A nanobody against a bacterial 4a-hydroxytetrahydrobiopterin dehydratase

The surface covered by this nanobody centred on one helix of a bacterial 4a-hydroxytetrahydrobiopterin dehydratase, where glutamates and asparagines lay among nonpolar side chains, and extended toward the target's C-terminus. The structures and binding effects described here all came from a computational model, and none was measured by experiment.

Target sequence: MTIPEHWTETDHLLTREFTFANFVEAVEFVNNILPLAERAQHHPDIDIYGYKHVRVKLTTHDAGHTVTEKDTALAAEINHLLR

Starting nanobody: EVQLVESGGGLVQPGGSLTLSCAASGFDIEYRAMAWYRQAPGKKRELVAGIYSIGVGKYMDSVKGRFTISRDNAKNSVYLQMNSLRAEDTAVYYCATSTGGIIGDGRFKYLDLWGQGTLVTVSS

Predicted structure:
Amino acid sequence: MTIPEHWTETDHLLTREFTFANFVEAVEFVNNILPLAERAQHHPDIDIYGYKHVRVKLTTHDAGHTVTEKDTALAAEINHLLR
Amino acid sequence: EVQLVESGGGLVQPGGSLTLSCAASGFDIEYRAMAWYRQAPGKKRELVAGIYSIGVGKYMDSVKGRFTISRDNAKNSVYLQMNSLRAEDTAVYYCATSTGGIIGDGRFKYLDLWGQGTLVTVSS
């Protein structure tokens, strides 16, 4: 299981923070995550803060709150939104 | 086959109005930013208006207050309401989108799926 580029695993959470030009771009990014999470049937915790920052956190609750391949796979898909 | 098909162009007098439509097929626009571009004879294509998947529009300065971009995801369509038309609005209008993910300034800049265009002529 490989941690995707730019993500950090700490305390059983896979986390990445993103910064956008403004609030509209931040909200648009979160909206783009929705179909990925629905297809995977695996949903991140998402925080929009400071109007332009997005923090995404992934963990697998039914595996005892630990990072699994569900988390790393969705994190990789989220990275592809930016390219 | 994915495609965008524009319609609604035509000849109109200065001060008149037109509504352009863009129907998407082969894919859903629901999670895509969409754009209208135009190209006048002898000029480069220019962004007229863009609309984010969340429904927020952005406009070039010369059309602000006159043009309104909108989307209807249920009809898989994007519209451009053009009011108070001027001779300088004469152009072929294109609907476009990006099939890839783009950050920041590139969201309406690097578009790789385009319609065939619809001609708008503003003339006395």

Residues are numbered sequentially along each chain, without an antibody numbering scheme. At the start, all three binding loops (CDR1, CDR2 and CDR3) touched the helix. Each design was made from and compared with the working design, meaning the best so far.

Design 1. Y31I replaced a CDR1 tyrosine that lay against target Asn31, Leu34 and Pro35 and hydrogen-bonded through its backbone to target Asn32. Predicted binding was weaker, and the mutation was dropped. The model could not place the variant reliably. A side chain branched close to the backbone may have been a poor substitute for a flat ring against the helix.

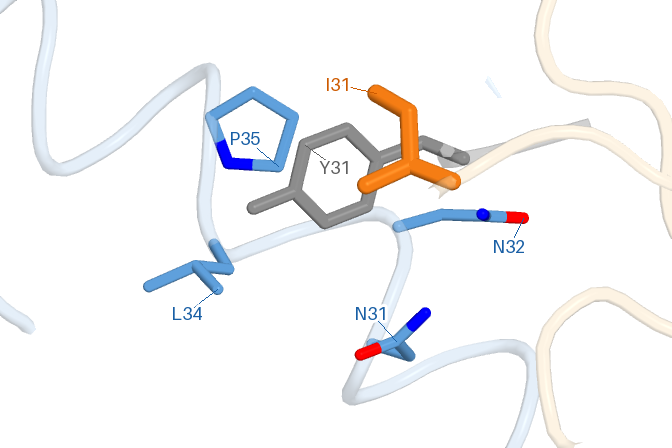
Y31I beside target Asn31, Asn32, Leu34 and Pro35, with the old side chain gray, the new one orange and the target's residues blue. In every panel, a dashed line is a polar contact in that particular model; the text follows the consensus of the predictions, so the two can differ.

Design 2. G101L, I103L and D105R changed CDR3 together. Gly101 had grazed target Leu81, Leu82 and Arg83, Ile103 had rested on Leu82, and Asp105 had no lasting contact. The modelled interface improved, and this became the working design. Leu101 met target Phe29 and formed backbone-to-backbone hydrogen bonds with Leu81 and Arg83, while Leu103 covered target Phe18, Phe20 and Leu82. Arg105 only brushed target Glu25. Elsewhere, binder Gly104 paired its backbone with that of target Thr19, and binder Arg107 gained a backbone hydrogen bond to Glu25 and a salt bridge to Glu28. Burial of nonpolar surface plausibly helped, although no single mutation could be credited.

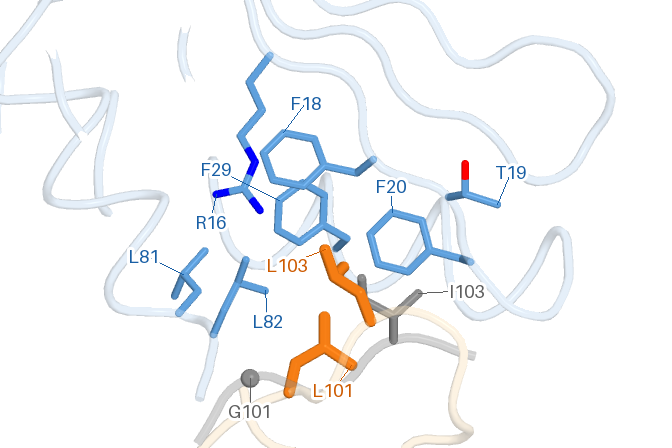
G101L and I103L near target Phe18, Phe20, Phe29, Leu81 and Leu82, with the old binder overlaid on the new pose.

Design 3. Y110N exchanged a CDR3 tyrosine that scarcely reached Arg83, the target's last residue. The result was a predicted gain, and the mutation was carried forward. Asn110 made a backbone hydrogen bond to Arg83, while the bond between binder Gly104 and target Thr19 disappeared. The smaller side chain may have let the loop settle closer to the target's C-terminus.

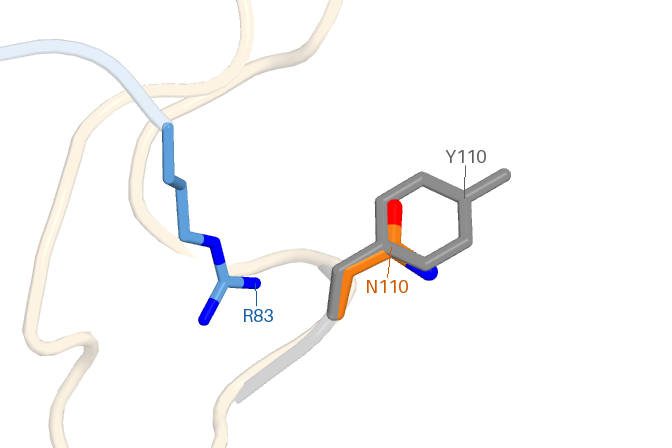
Y110N beside target Arg83.

Design 4. S53H, L101Y and R107N altered two loops. Ser53 in CDR2 had hydrogen-bonded to target Glu28 and Asn31. In CDR3, Leu101 had touched target Phe20, Phe29 and Leu82 besides making its backbone bonds, and Arg107 had formed salt bridges with target Glu25 and Glu28 and a hydrogen bond to Asn32. By the model, this design was far less likely to bind, and it was discarded. No dependable pose emerged. Crowding by the larger rings and the loss of polar bonds were both possible causes, but the mutations' effects could not be separated.

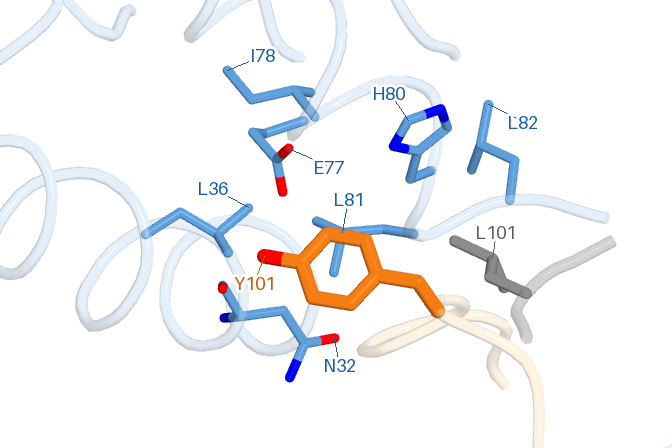
L101Y overlaid on the earlier pose, near target Asn32, Leu36, Ile78, Leu81 and Leu82.

Design 5. L103E put a charge where the CDR3 leucine had covered target Phe18, Phe20 and Leu82. Predicted binding was about the same, so leucine stayed. Glu103 kept those contacts and added a salt bridge to target Arg16 and a hydrogen bond to the backbone of Thr19. Packing shifted elsewhere, and binder Ser53 and Ile54 lost hydrogen bonds to target Asn31 and Glu28, respectively. The glutamate's methylene groups probably stood in for leucine, with the new polar bonds offset by those losses or by the cost of drawing a charge out of water.

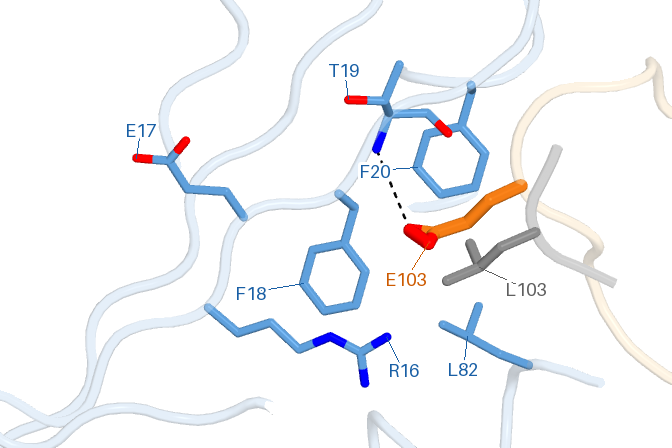
L103E among target Arg16, Phe18, Thr19, Phe20 and Leu82.

Design 6. D112W replaced the CDR3 aspartate that lay against target Arg83 in a salt bridge. A large predicted loss followed, and the aspartate was retained. The variant had no trustworthy pose. Tryptophan could not supply the negative charge, and its bulk may also have obstructed the arginine.

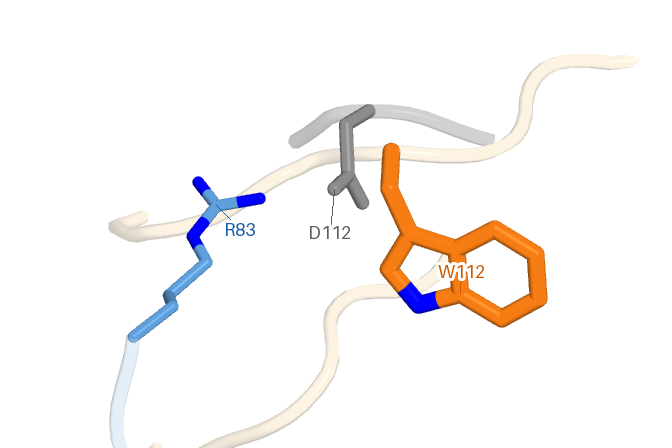
D112W overlaid on the earlier pose, beside target Arg83.

Design 7. S98N, G100L and D112T changed the CDR3 residues around target Arg83. Ser98 had hydrogen-bonded to it, Gly100 had lightly touched it and Leu81, and Asp112 had paired with its charge. The modelled interface deteriorated, and the set was dropped. Leu100 leaned on Arg83, but Asn98 held no steady contact and Thr112 hardly reached the arginine. Binder Asn110 also lost its bond to Arg83, and Leu101 and Arg107 lost packing against target Phe20 and Glu25, respectively. Added nonpolar contact apparently did not make up for the polar network.

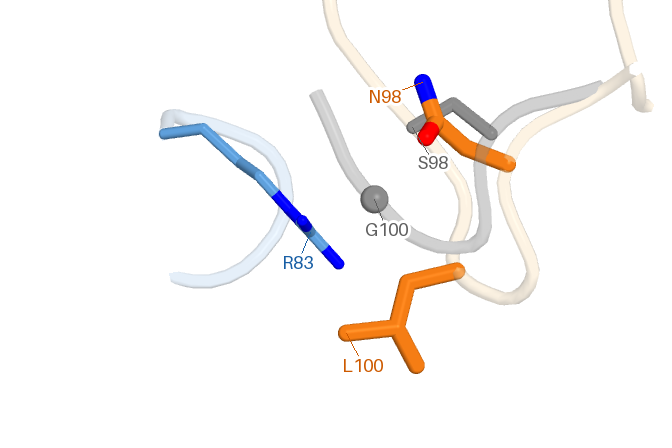
G100L and S98N beside target Arg83, with the old binder overlaid on the new pose.

Design 8. S53A removed the hydroxyl of the CDR2 serine, which had bonded to target Glu28 and Asn31 alongside a backbone bond to Glu28. The mutation was predicted to be very harmful and was rejected. The model found no convincing placement. Since alanine added no bulk, the missing hydroxyl bonds were the likeliest cause.

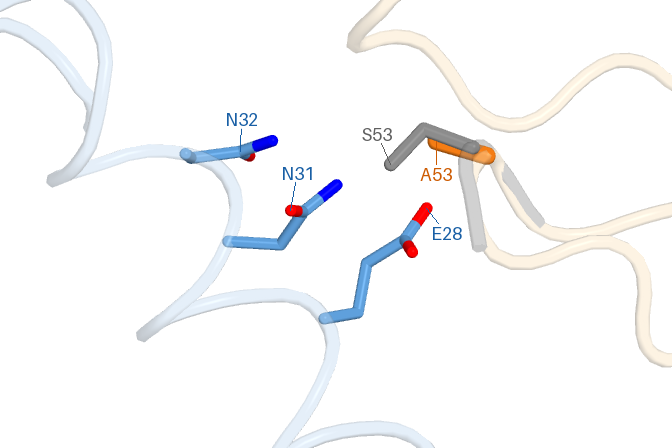
S53A beside target Glu28, Asn31 and Asn32.

Design 9. S53R put a long, positive side chain in place of the same serine, the partner of target Glu28 and Asn31. Predicted binding was far weaker, and serine remained. Despite the nearby negative charge, no reliable complex was obtained. Taken with alanine and the histidine-containing design, this suggested a site that needed both small size and a hydrogen-bonding group.

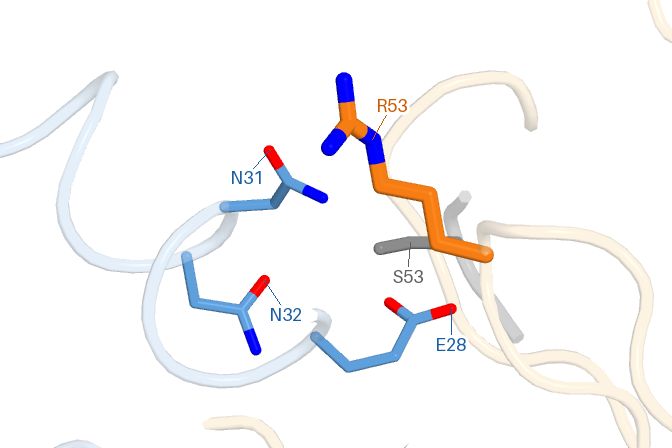
S53R beside target Glu28, Asn31 and Asn32.

Design 10. G100R replaced a CDR3 glycine that had only skimmed target Leu81 and Arg83. The predicted loss was large, and the working design stood. The pose was too uncertain to give contacts. Repulsion from Arg83 was one possible reason. Another was that the loop needed glycine's flexibility, which would also fit the predicted loss in the design containing Leu100.

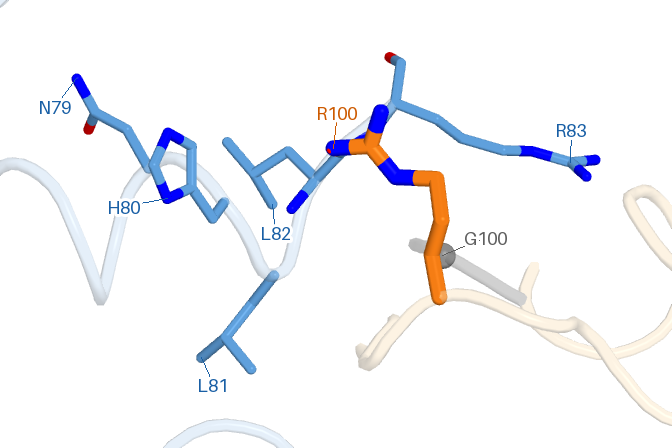
G100R overlaid on the earlier pose, near target Asn79, His80, Leu81, Leu82 and Arg83.

Design 11. I54M changed a CDR2 isoleucine that sat on target Val27 and Asn31 and made a backbone hydrogen bond to Glu28. The model judged the variant much less likely to bind, and it was set aside. It could not be placed with confidence. Both side chains are nonpolar, so isoleucine's compact, branched shape may have suited the helix better than a longer, flexible chain.

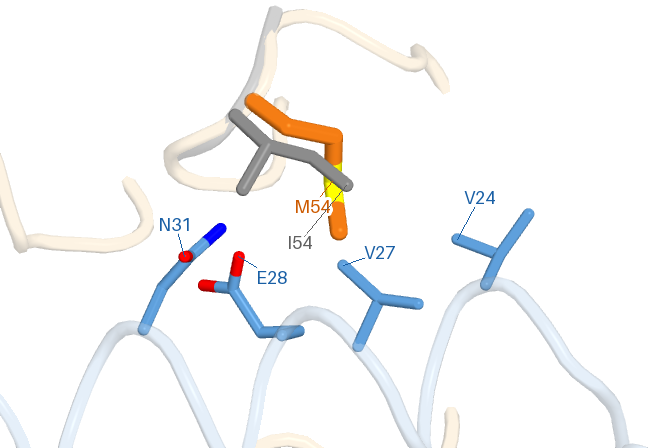
I54M near target Val24, Val27, Glu28 and Asn31.

Design 12. G104T added a side chain to a CDR3 glycine in glancing contact with target Thr19. The modelled interface deteriorated sharply, and glycine was kept. The pose shifted, leaving Thr104 just touching target Arg83. Binder Ser98 lost its bond to that arginine, and Leu101 left target Phe20 and Phe29. Glycine probably allowed a loop shape that threonine could not readily adopt.

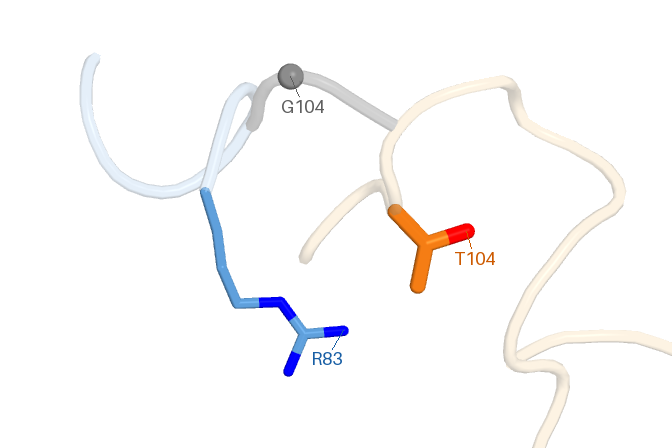
G104T and target Arg83, with the old binder overlaid on the new pose.

Design 13. R107I replaced the CDR3 arginine that lay across target Glu25 and Glu28, formed salt bridges with both, and hydrogen-bonded to Asn32. Predicted binding was stronger, and the mutation joined the working design. Ile107 retained the packing and backbone hydrogen bond at Glu25. Binder Leu101 traded contacts with target Phe20 and Leu82 for Glu28 and Asn32, binder Tyr31 gained contact with Asn32, and Ser53 lost its bond to target Asn31. Exposed salt bridges often contribute little net energy, and the shorter side chain may have let its neighbours close onto the helix.

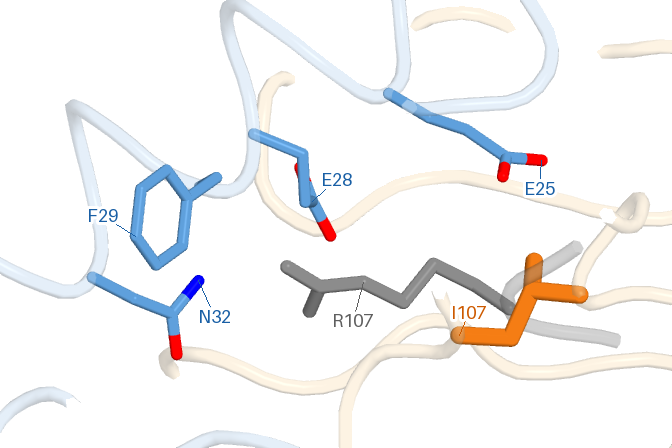
R107I near target Glu25, Glu28, Phe29 and Asn32.

Design 14. S98T added a methyl group to the CDR3 serine that hydrogen-bonded to target Arg83. It was predicted to be harmful and was not adopted. Thr98 made no lasting target contact, although binder Ser53 regained its bond to target Asn31. As with asparagine earlier, a larger side chain seemed unable to reproduce serine's bonding geometry.

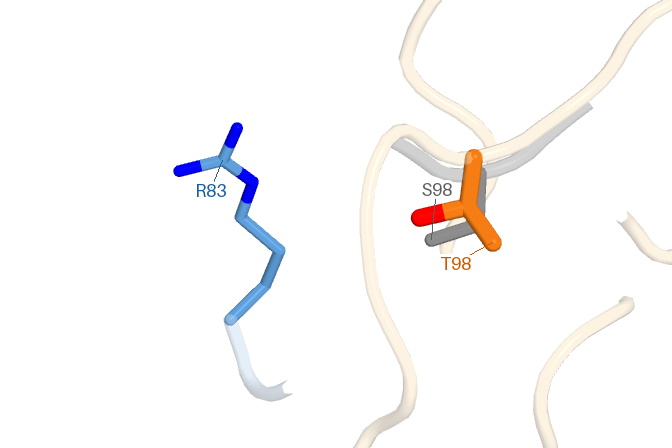
S98T beside target Arg83.

Design 15. L103Q placed a neutral amide where the binder's leucine had rested on target Phe18, Phe20 and Leu82. It was predicted to be harmless but offered no clear gain, so leucine stayed. Gln103 kept those contacts, touched target Thr19 and hydrogen-bonded to its backbone, while binder Leu101 lost contact with target Glu28. Like glutamate, glutamine apparently carried enough hydrocarbon to cover the patch.

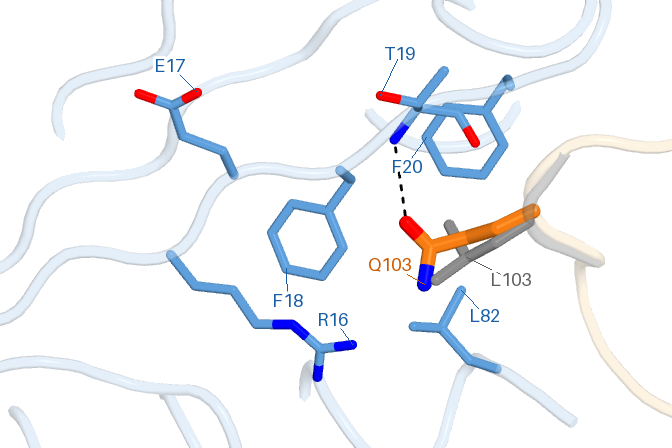
L103Q among target Arg16, Phe18, Thr19, Phe20 and Leu82.

Design 16. Y31F removed the hydroxyl from the CDR1 tyrosine, which by then lay on target Asn32 and Pro35 with a backbone bond to Asn32. Predicted binding was essentially unchanged, and tyrosine was retained. Phe31 preserved these contacts and also touched target Asn31, suggesting that the hydroxyl contributed little.

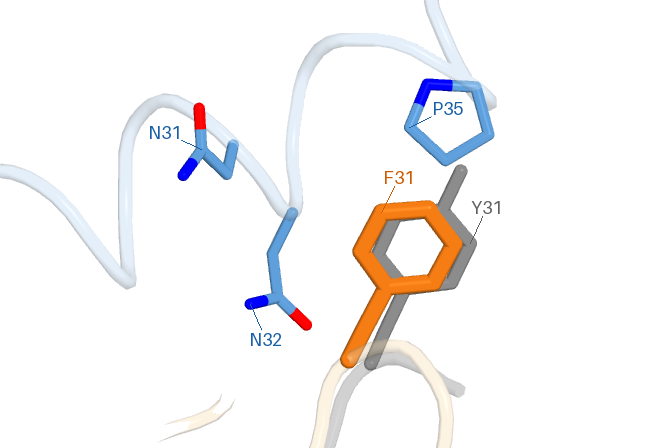
Y31F beside target Asn31, Asn32 and Pro35.

Design 17. Y31H substituted a smaller, more polar ring for the same tyrosine on target Asn32 and Pro35. The design was about as likely to bind, by the model, and tyrosine again stayed. His31 only brushed target Glu28, Asn31 and Asn32, and binder Leu101 lost contact with Glu28. These sparser contacts did not explain the tolerance. The position may have accepted flat rings more readily than isoleucine, although isoleucine was tested only in the starting design.

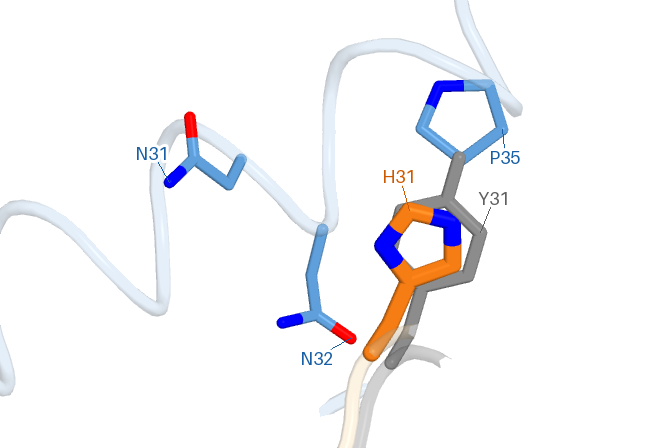
Y31H beside target Asn31, Asn32 and Pro35.

Design 13 was the best overall. It carried G101L, I103L, D105R, R107I and Y110N, all in CDR3. Its interface was modelled with confidence, and its predicted binding was far stronger than that of the starting nanobody.

Final nanobody: EVQLVESGGGLVQPGGSLTLSCAASGFDIEYRAMAWYRQAPGKKRELVAGIYSIGVGKYMDSVKGRFTISRDNAKNSVYLQMNSLRAEDTAVYYCATSTGLILGRGIFKNLDLWGQGTLVTVSS

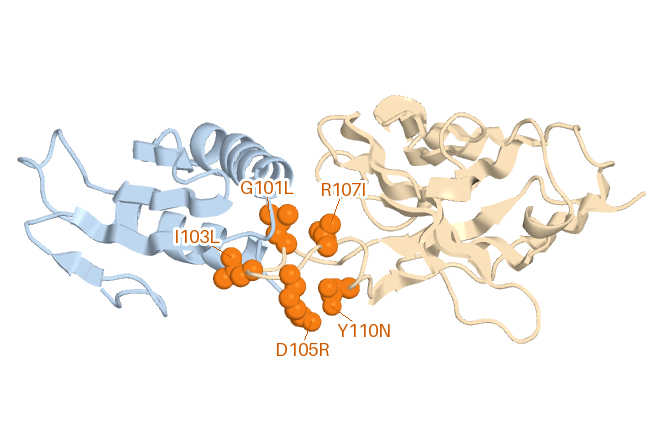
The whole final complex, with the target pale blue, the binder pale orange and the side chains that differ from the start as orange spheres.

The predictions favored a binder that held the target's helix with CDR1 and CDR2 while CDR3 covered the adjoining nonpolar patch and C-terminus. On the helix, they favored a ring at binder position 31, a small hydroxyl-bearing serine at 53 facing target Glu28, and branched isoleucine at 54. At 107, isoleucine was preferred to arginine despite the acidic surroundings. Binder Tyr52 and Val56 also lay on the helix but were never varied.

Leucines at binder positions 101 and 103, introduced together with Arg105, covered the target's phenylalanines, and Leu101 also paired its backbone with the C-terminal residues. Position 103 accepted long polar side chains that preserved its packing. Around target Arg83, the model favored serine at binder position 98, asparagine at 110 and a negatively charged aspartate at 112.

The changes to avoid, by these predictions, were replacing either of those serines, exchanging binder Ile54 for methionine or Tyr31 for isoleucine, and giving up the salt bridge to Arg83. Binder Gly100 and Gly104 were also best left without side chains, and the backbone of Gly104 was again paired with target Thr19 in the final model.